Q: The target is a Rho termination factor-like protein from Shinella, with this sequence: MAKVTSSHKGPLGLPGGITLRPGVPTNVERWGIIKNHAVVRSWINAGVIESDERPDEPKAAISTPADDDTAAVVDDDALAKLKAEAKELGISVHYRWSAEKIQEEIDNKLAE

The starting design is an 88-residue minibinder: SEDARLRAILNFYRNMLRDALKEPDERDYELREAMEMITGHLKWEARERFGSKRIERMAEEVMKMKSFKERLELLKEVAEELLVKLNN

Modelled complex:
Amino acid sequence: MAKVTSSHKGPLGLPGGITLRPGVPTNVERWGIIKNHAVVRSWINAGVIESDERPDEPKAAISTPADDDTAAVVDDDALAKLKAEAKELGISVHYRWSAEKIQEEIDNKLAE
Amino acid sequence: SEDARLRAILNFYRNMLRDALKEPDERDYELREAMEMITGHLKWEARERFGSKRIERMAEEVMKMKSFKERLELLKEVAEELLVKLNN
Repeated sequence: MAKVTSSHKGPLGLPGGITLRPGVPTNVERWGIIKNHAVVRSWINAGVIESDERPDEPKAAISTPADDDTAAVVDDDALAKLKAEAKELGISVHYRWSAEKIQEEIDNKLAE
Repeated sequence: SEDARLRAILNFYRNMLRDALKEPDERDYELREAMEMITGHLKWEARERFGSKRIERMAEEVMKMKSFKERLELLKEVAEELLVKLNN
């Protein structure tokens, strides 16, 4: 759970029926899930909402065994390359697709 | 700035809705939740930030439409209209 604060001048509705009032820290019990919603991420990225949750690895599945975390920090770049590769193959990349799904579609296209 | 933040969010909304229109899926709960969230946000912006009753009414009509595809199309139009107002 986390306290989430909005700097938007009006109310913002979160998934699950939670409403963020301007400037009022609100406890969000399911923040670990809610923060990954595409619209919520857009608000976080734009700086409209903030949470007091420590920015840890929201992709805990990428816990790397390497001392240097170079593989983990290139997710955005790797995703962009996968999307570009899929576009060159004529694949319409769906906004909900993960890098894994995009790679699978690329592999399917190449096997044709 | 507030304008830059809103522009970034509106561009994201427009792009997401454009992509969703390629294959509209009314059983996609995340998309359905997104539509409700976006509609509420843009209705507020239209009314309070831009004073546009026309755009506010467009936003009010989104969730009243029977067709899922038409809801996506109208909401995308709302985002586009607000982008125009923001760039002017």

Where do they meet?

A: The structures and binding effects here are all computed, and none is measured. The binder's first two helices lie against the target's helix around Ala38 to Ala46, with further contacts near the target's His8, Pro15 and Tyr95. Every replacement is in the binder, and each candidate is compared with the baseline, the best design so far.

Q: Glu33 rests on target Pro15, and Glu45 grazes target His8. What happens to predicted binding with E33M and E45R?

A: It weakens. Met33 adds target His37 and Arg45 hydrogen-bonds to His8, but binder Ile9 loses target Val48, which may offset those gains.

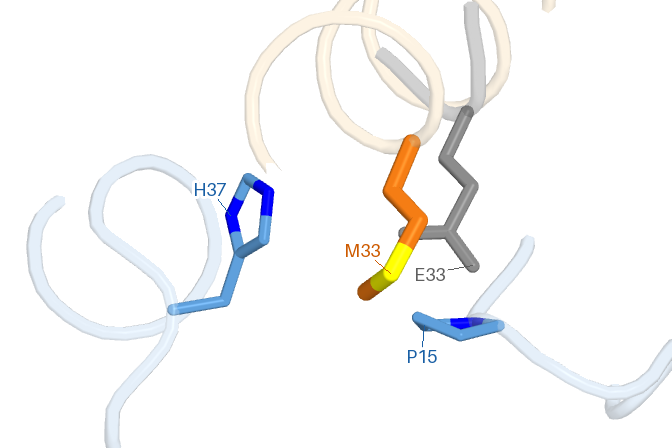
E33M beside target Pro15 and His37, with the old side chain gray, the new one orange and target residues blue. In every panel, a dashed line is a polar contact in that particular model; only those that persist from model to model count as bonds in the text.

Q: Tyr29 and Met35, in helix 2, make no steady target contact. Do Y29I and M35I damage predicted binding?

A: They don't; it improves, and this becomes the baseline. Neither isoleucine holds a contact, though binder Glu30 now packs against target Arg96. The benefit may be indirect.

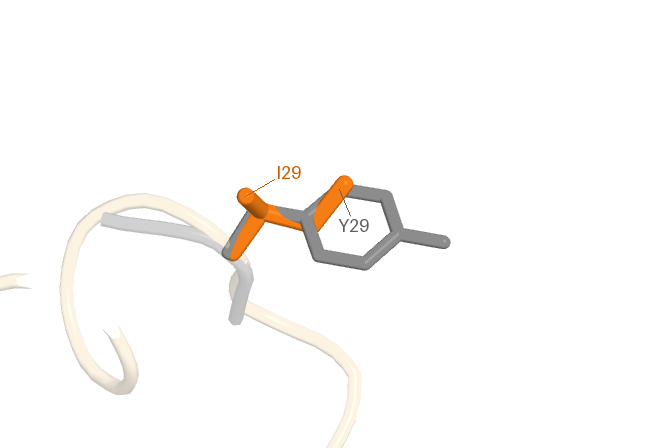
Y29I, with no target residue close enough to draw.

Q: In helix 1, Arg5 touches target Ala46, and Phe12 touches target Ala38 and Ser42. Would R5I with F12R be a predicted gain or loss?

A: Neither. The pose shifts, Ile5 makes only glancing contact, and Arg12 keeps Ser42. Salt bridges to target Arg96 vanish, suggesting they are dispensable.

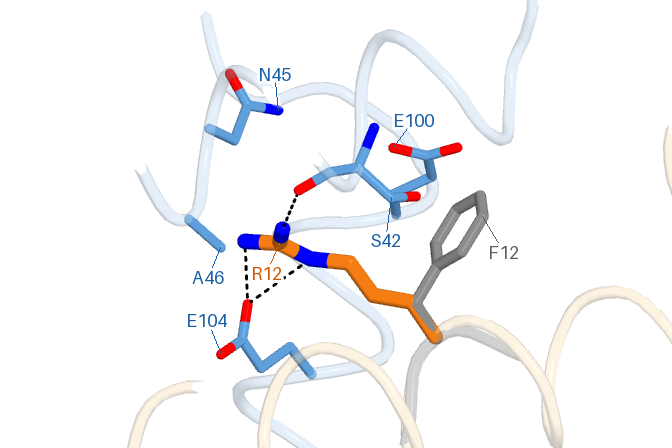
F12R near target Ser42, Asn45 and Ala46, with the old binder laid onto the new pose.

Q: Tyr13 hydrogen-bonds to target Trp43, and His41 packs against target His8 and Leu12. How would you classify the predicted effect of Y13Q and H41S?

A: Detrimental. Gln13 bonds to target Ser42 instead, and Ser41 only brushes Trp43. Losing either ring could leave the interface less well filled.

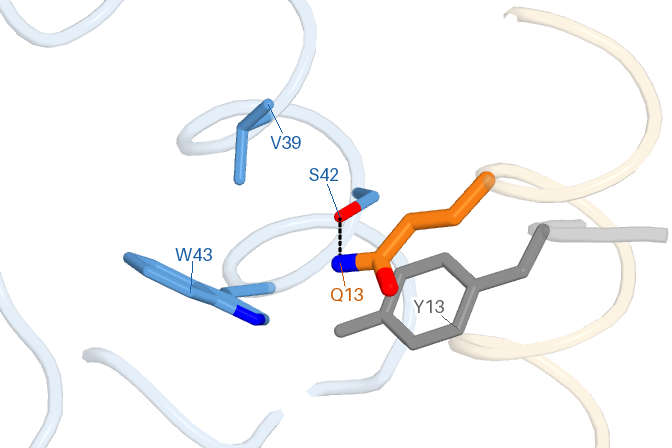
Y13Q with target Val39, Ser42 and Trp43.

Q: Lys22 skims target Val93. Glu30 packs on target His37, makes a backbone hydrogen bond to it, and salt-bridges target Arg96. Does K22R with E30R lose predicted affinity?

A: No, it is preserved. Arg22 has no steady contact, and Arg30 gives up Arg96 but keeps both His37 interactions. The backbone bond may matter more than the charge.

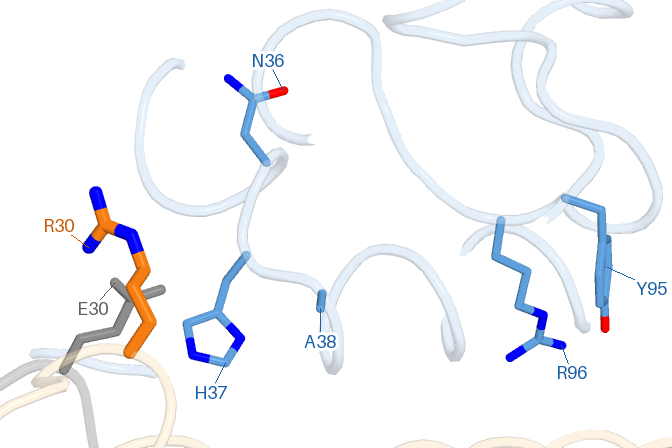
E30R with target His37, Ala38 and Arg96.

Q: Ala20 touches target Tyr95, and Trp44 covers the target's His8, Lys9 and Gly10. What do the predictions say about A20L with W44Q?

A: Binding gets much weaker. Leu20 loses Tyr95. Gln44 hydrogen-bonds to target His8 and the Pro11 backbone, but those bonds probably cannot replace a broad ring lying on the loop.

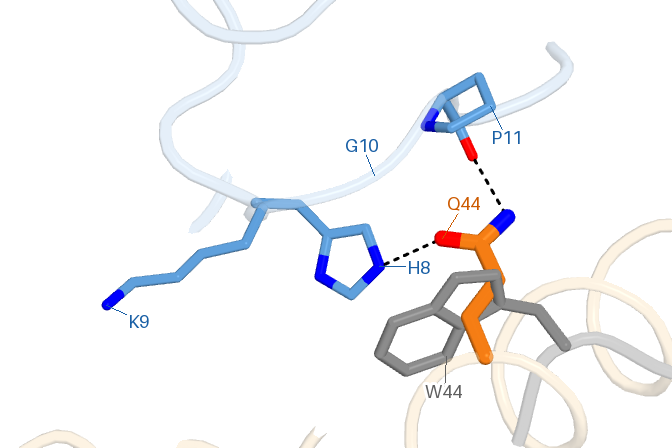
W44Q against the target loop from His8 to Pro11.

Q: Arg5 meets target Ala46, while Leu31 packs on target Tyr95 and makes a backbone hydrogen bond to it. Assess whether R5K and L31M harm modelled binding.

A: They don't; it is stable. Lys5 grazes target Ala46 and Gly47, and Met31 lets go of Tyr95, so the old contacts seem to contribute little.

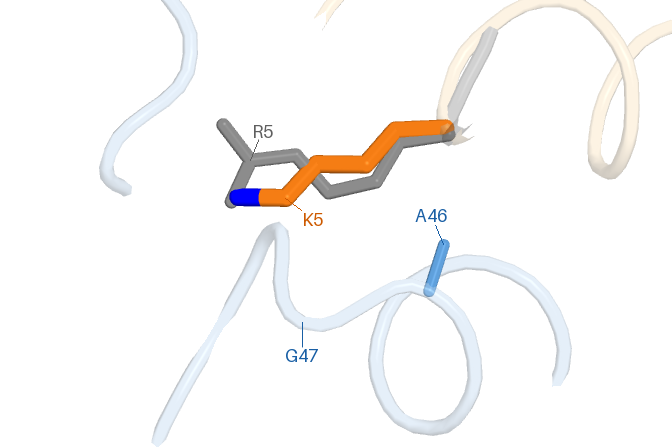
R5K near target Ala46 and Gly47, with the old binder overlaid on the new pose.

Q: Take Tyr13, bonded to target Trp43, and Trp44, on the target's His8 loop. Are Y13L and W44F a computed gain or loss?

A: A large loss. Leu13 has no steady contact, while Phe44 touches the same loop residues with a smaller ring. The missing hydrogen bond, the reduced surface or both could be responsible.

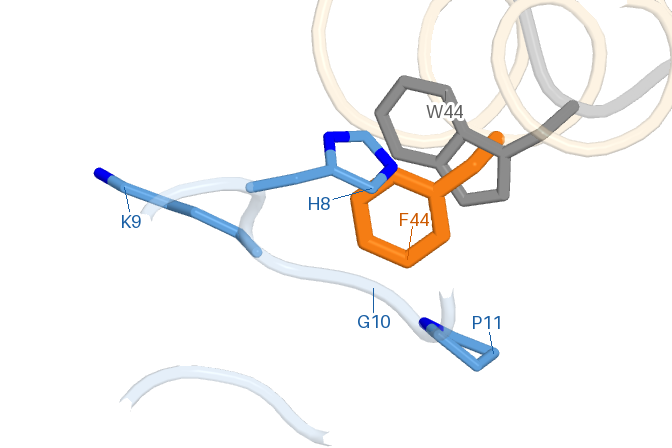
W44F with target His8, Lys9, Gly10 and Pro11.

Q: Glu30 holds target His37 and Arg96, and Ala34 lightly touches target His37 and Val39. Is E30R with A34M predicted to be enhancing, neutral or detrimental?

A: Detrimental. Met34 packs on Val39, but Arg30 loses the backbone bond to His37. Since E30R was tolerated earlier, the likely cause is methionine's bulk pushing the helix away.

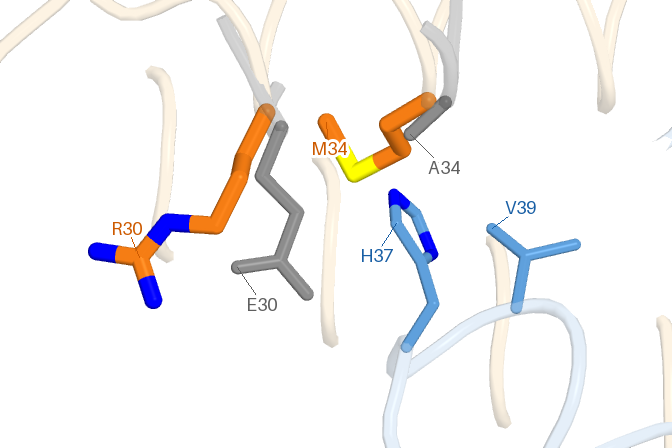
E30R and A34M near target His37 and Val39, with the old binder laid onto the new pose.

Q: Glu33 touches target Pro15, and Met37 sits among the target's Pro15, His37, Val39 and Trp43. Do E33G and M37Y cost predicted affinity?

A: Yes, a great deal. No reliable pose emerges, so there are no contacts to interpret. A rigid tyrosine may not fit where methionine does, and glycine may loosen the helix.

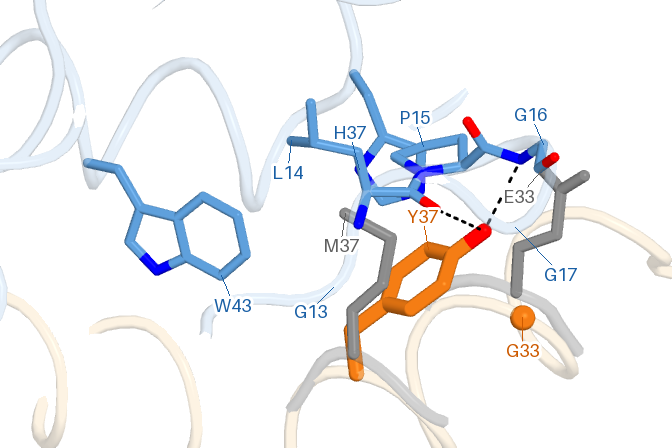
M37Y and E33G near target Pro15, His37 and Trp43.

Q: Glu30 engages target His37 and Arg96, with Ala34 just reaching target His37 and Val39. What happens in the model with E30Y and A34S?

A: Binding weakens. Ser34 sits much as alanine did, and Tyr30 keeps only its packing on His37. Losing the backbone bond again is a plausible cause.

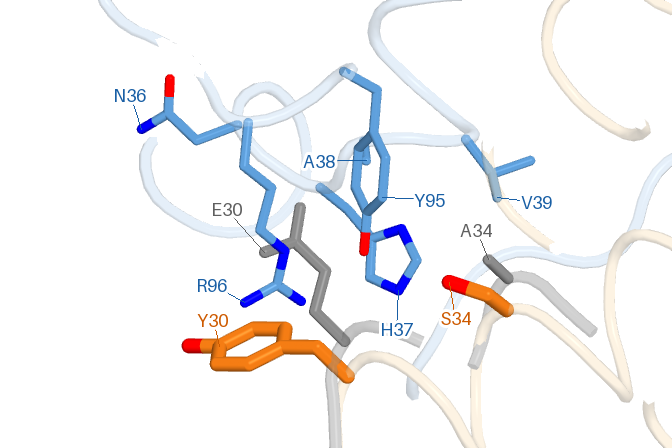
E30Y and A34S with target His37, Val39 and Arg96.

Q: Asp28, in a loop, hydrogen-bonds to target Tyr95 and salt-bridges target Arg96. Leu31 also holds Tyr95. Do D28V and L31V hurt predicted binding?

A: They don't; it holds steady. Neither valine keeps a target contact, which suggests this edge of the interface is forgiving.

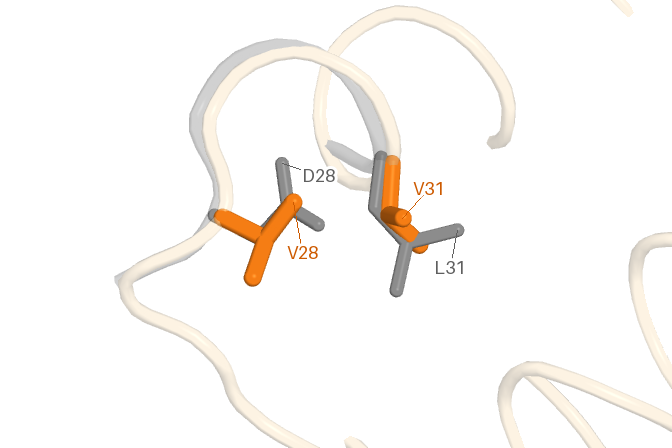
D28V and L31V, with the old binder laid onto the new pose and no target residue near enough to draw.

Q: Glu2 brushes target Lys9, and Leu31 lies against target Tyr95. Would E2Q with L31M be an expected gain or loss?

A: Neither. Gln2 makes no steady contact, and Met31 packs on Tyr95 without the backbone bond, again apparently at little cost.

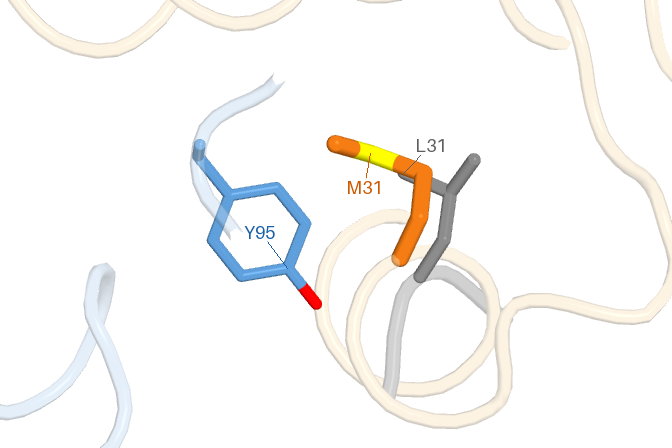
L31M beside target Tyr95.

Q: Ile29 and, in helix 4, Glu70 have no steady target contact. How do I29E and E70K rate for predicted affinity?

A: Neutral. The new residues also stay clear of the target. Isoleucine at 29 therefore seems unnecessary for the earlier gain.

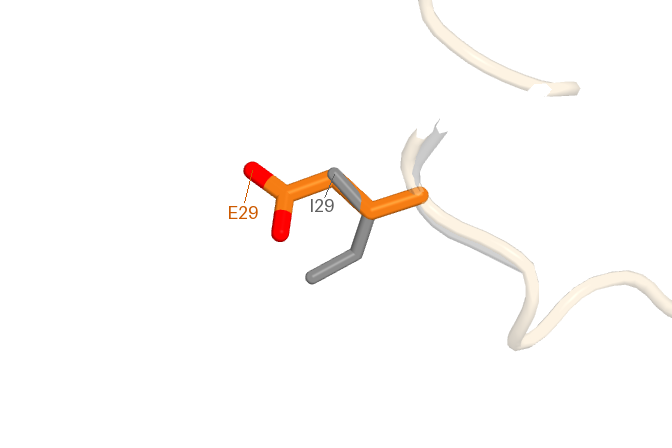
I29E, with the old binder overlaid on the new pose and no target residue close enough to show.

Q: Glu36 in helix 2 and Glu81 in helix 4 also lack steady contacts. Does the E36P and E81R variant lose predicted affinity?

A: No, it gains, and becomes the baseline. Neither new residue engages the target, but binder Glu30 now packs on target Ala38, and binder Glu33 moves from target Pro15 to His37. Proline usually disrupts helices and might reshape this one usefully, though the contacts don't settle the cause.

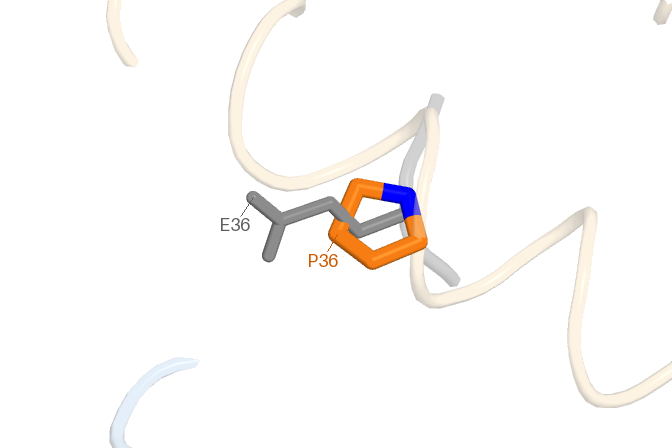
E36P, with no target residue within drawing range.

Q: Glu2 grazes target Lys9, and Met16 packs on target Val39 and Tyr95. What happens to computed binding with E2D and M16F?

A: It improves, and both replacements are carried forward. Asp2 has no steady contact, while Phe16 packs on target Ala38. Binder Phe12 gains Val39, and binder Glu30 and Glu33 reach Tyr95. The new ring probably helps seat the binder, though it isn't tested alone.

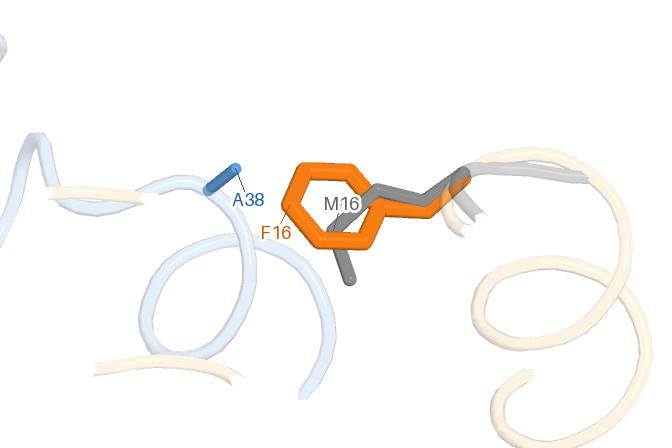
M16F beside target Ala38, with the old binder laid onto the new pose.

Q: Ile9 packs on the target's Trp43, Ala46 and Val48, and Ala34 skims target His37 and Val39. Assess whether I9T and A34P damage predicted binding.

A: They do, severely. Thr9, smaller and more polar, hardly reaches that hydrophobic patch. Pro34 presses on His37 and Val39, and binder Glu30 loses its hold on His37. Either replacement could explain the drop.

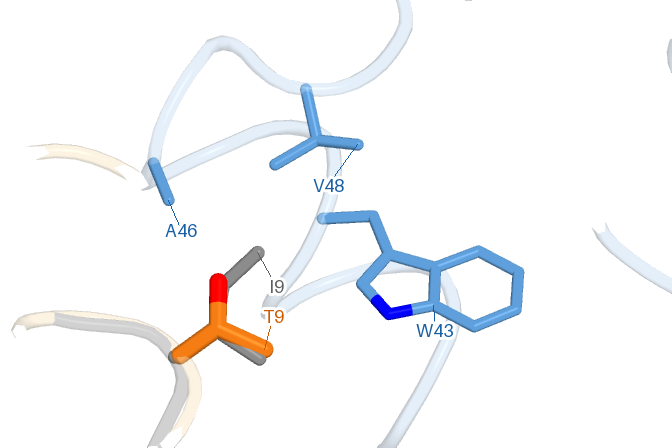
I9T with target Trp43, Ala46 and Val48.

Q: Tyr13 bonds to target Trp43. Glu30 bonds to target His37 and Ala38 and packs on both, plus target Tyr95. Are Y13F and E30D a predicted gain or loss?

A: A loss. Phe13 packs on target Val39 but has no hydroxyl for Trp43. The shorter Asp30 keeps His37 and salt-bridges target Arg96, yet loses Ala38 and Tyr95. Both may contribute.

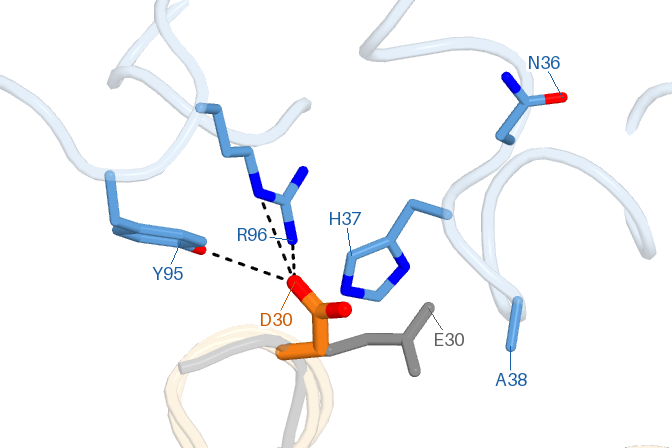
E30D with target His37, Ala38, Tyr95 and Arg96.

Q: Phe16 rests on target Ala38, and Ala34 just touches target His37 and Val39. Classify the predicted effect of F16W with A34M.

A: Strongly detrimental. Trp16 only grazes Ala38. Met34 packs on His37, Ala38 and Val39, while binder Glu30 loses its backbone bond to His37. Crowding at 34 is again a likely factor.

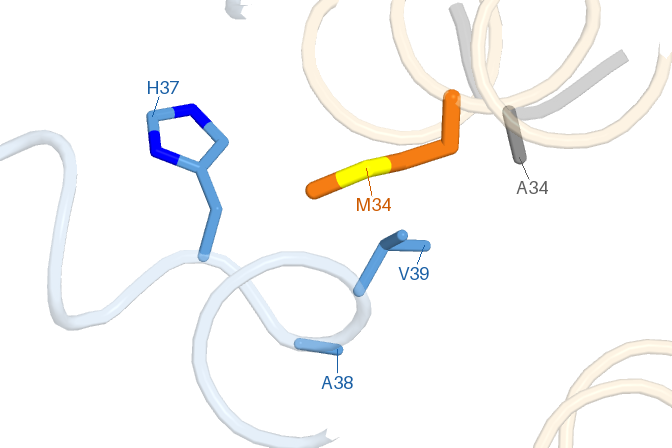
A34M against target His37, Ala38 and Val39.

Q: Which design comes out best overall?

A: The one carrying E2D, M16F, Y29I, M35I, E36P and E81R. It has a confidently modelled interface and is predicted to bind far better than the start. Its sequence is: SDDARLRAILNFYRNFLRDALKEPDERDIELREAIPMITGHLKWEARERFGSKRIERMAEEVMKMKSFKERLELLKEVAERLLVKLNN

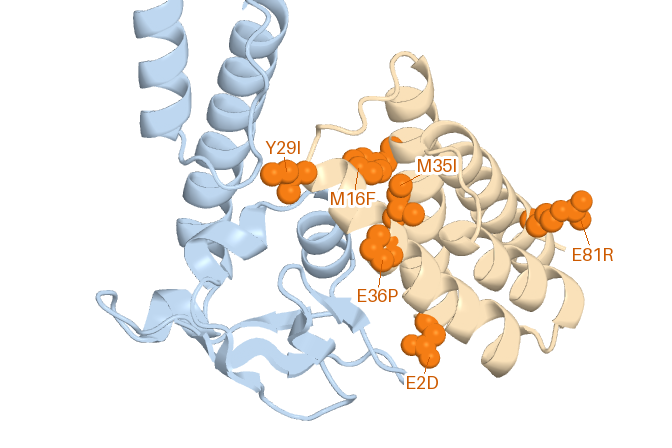
The final complex, with the target pale blue, the binder pale orange and side chains that differ from the start as orange spheres.

Q: What does this target want from a binder?

A: Replacements came in pairs, so single positions remain inferences. The predictions favor hydrophobic cover for the target's helix: binder Ile9 on Trp43, Ala46 and Val48, phenylalanine at 16 on Ala38, and flexible Met37 between Pro15 and Val39. They also favor Tyr13 hydrogen-bonding to target Trp43, Trp44 spread over the target's His8 loop, and a residue at 30, such as glutamate, that keeps the backbone bond to target His37.

Binder positions 5, 28 and 31 appear tolerant, and salt bridges to target Arg96 look optional. The predictions argue against shrinking Ile9 or Trp44, removing Tyr13's hydroxyl, or putting a bulky ring at 37. They favor keeping alanine at 34, since every candidate with something larger there fares worse.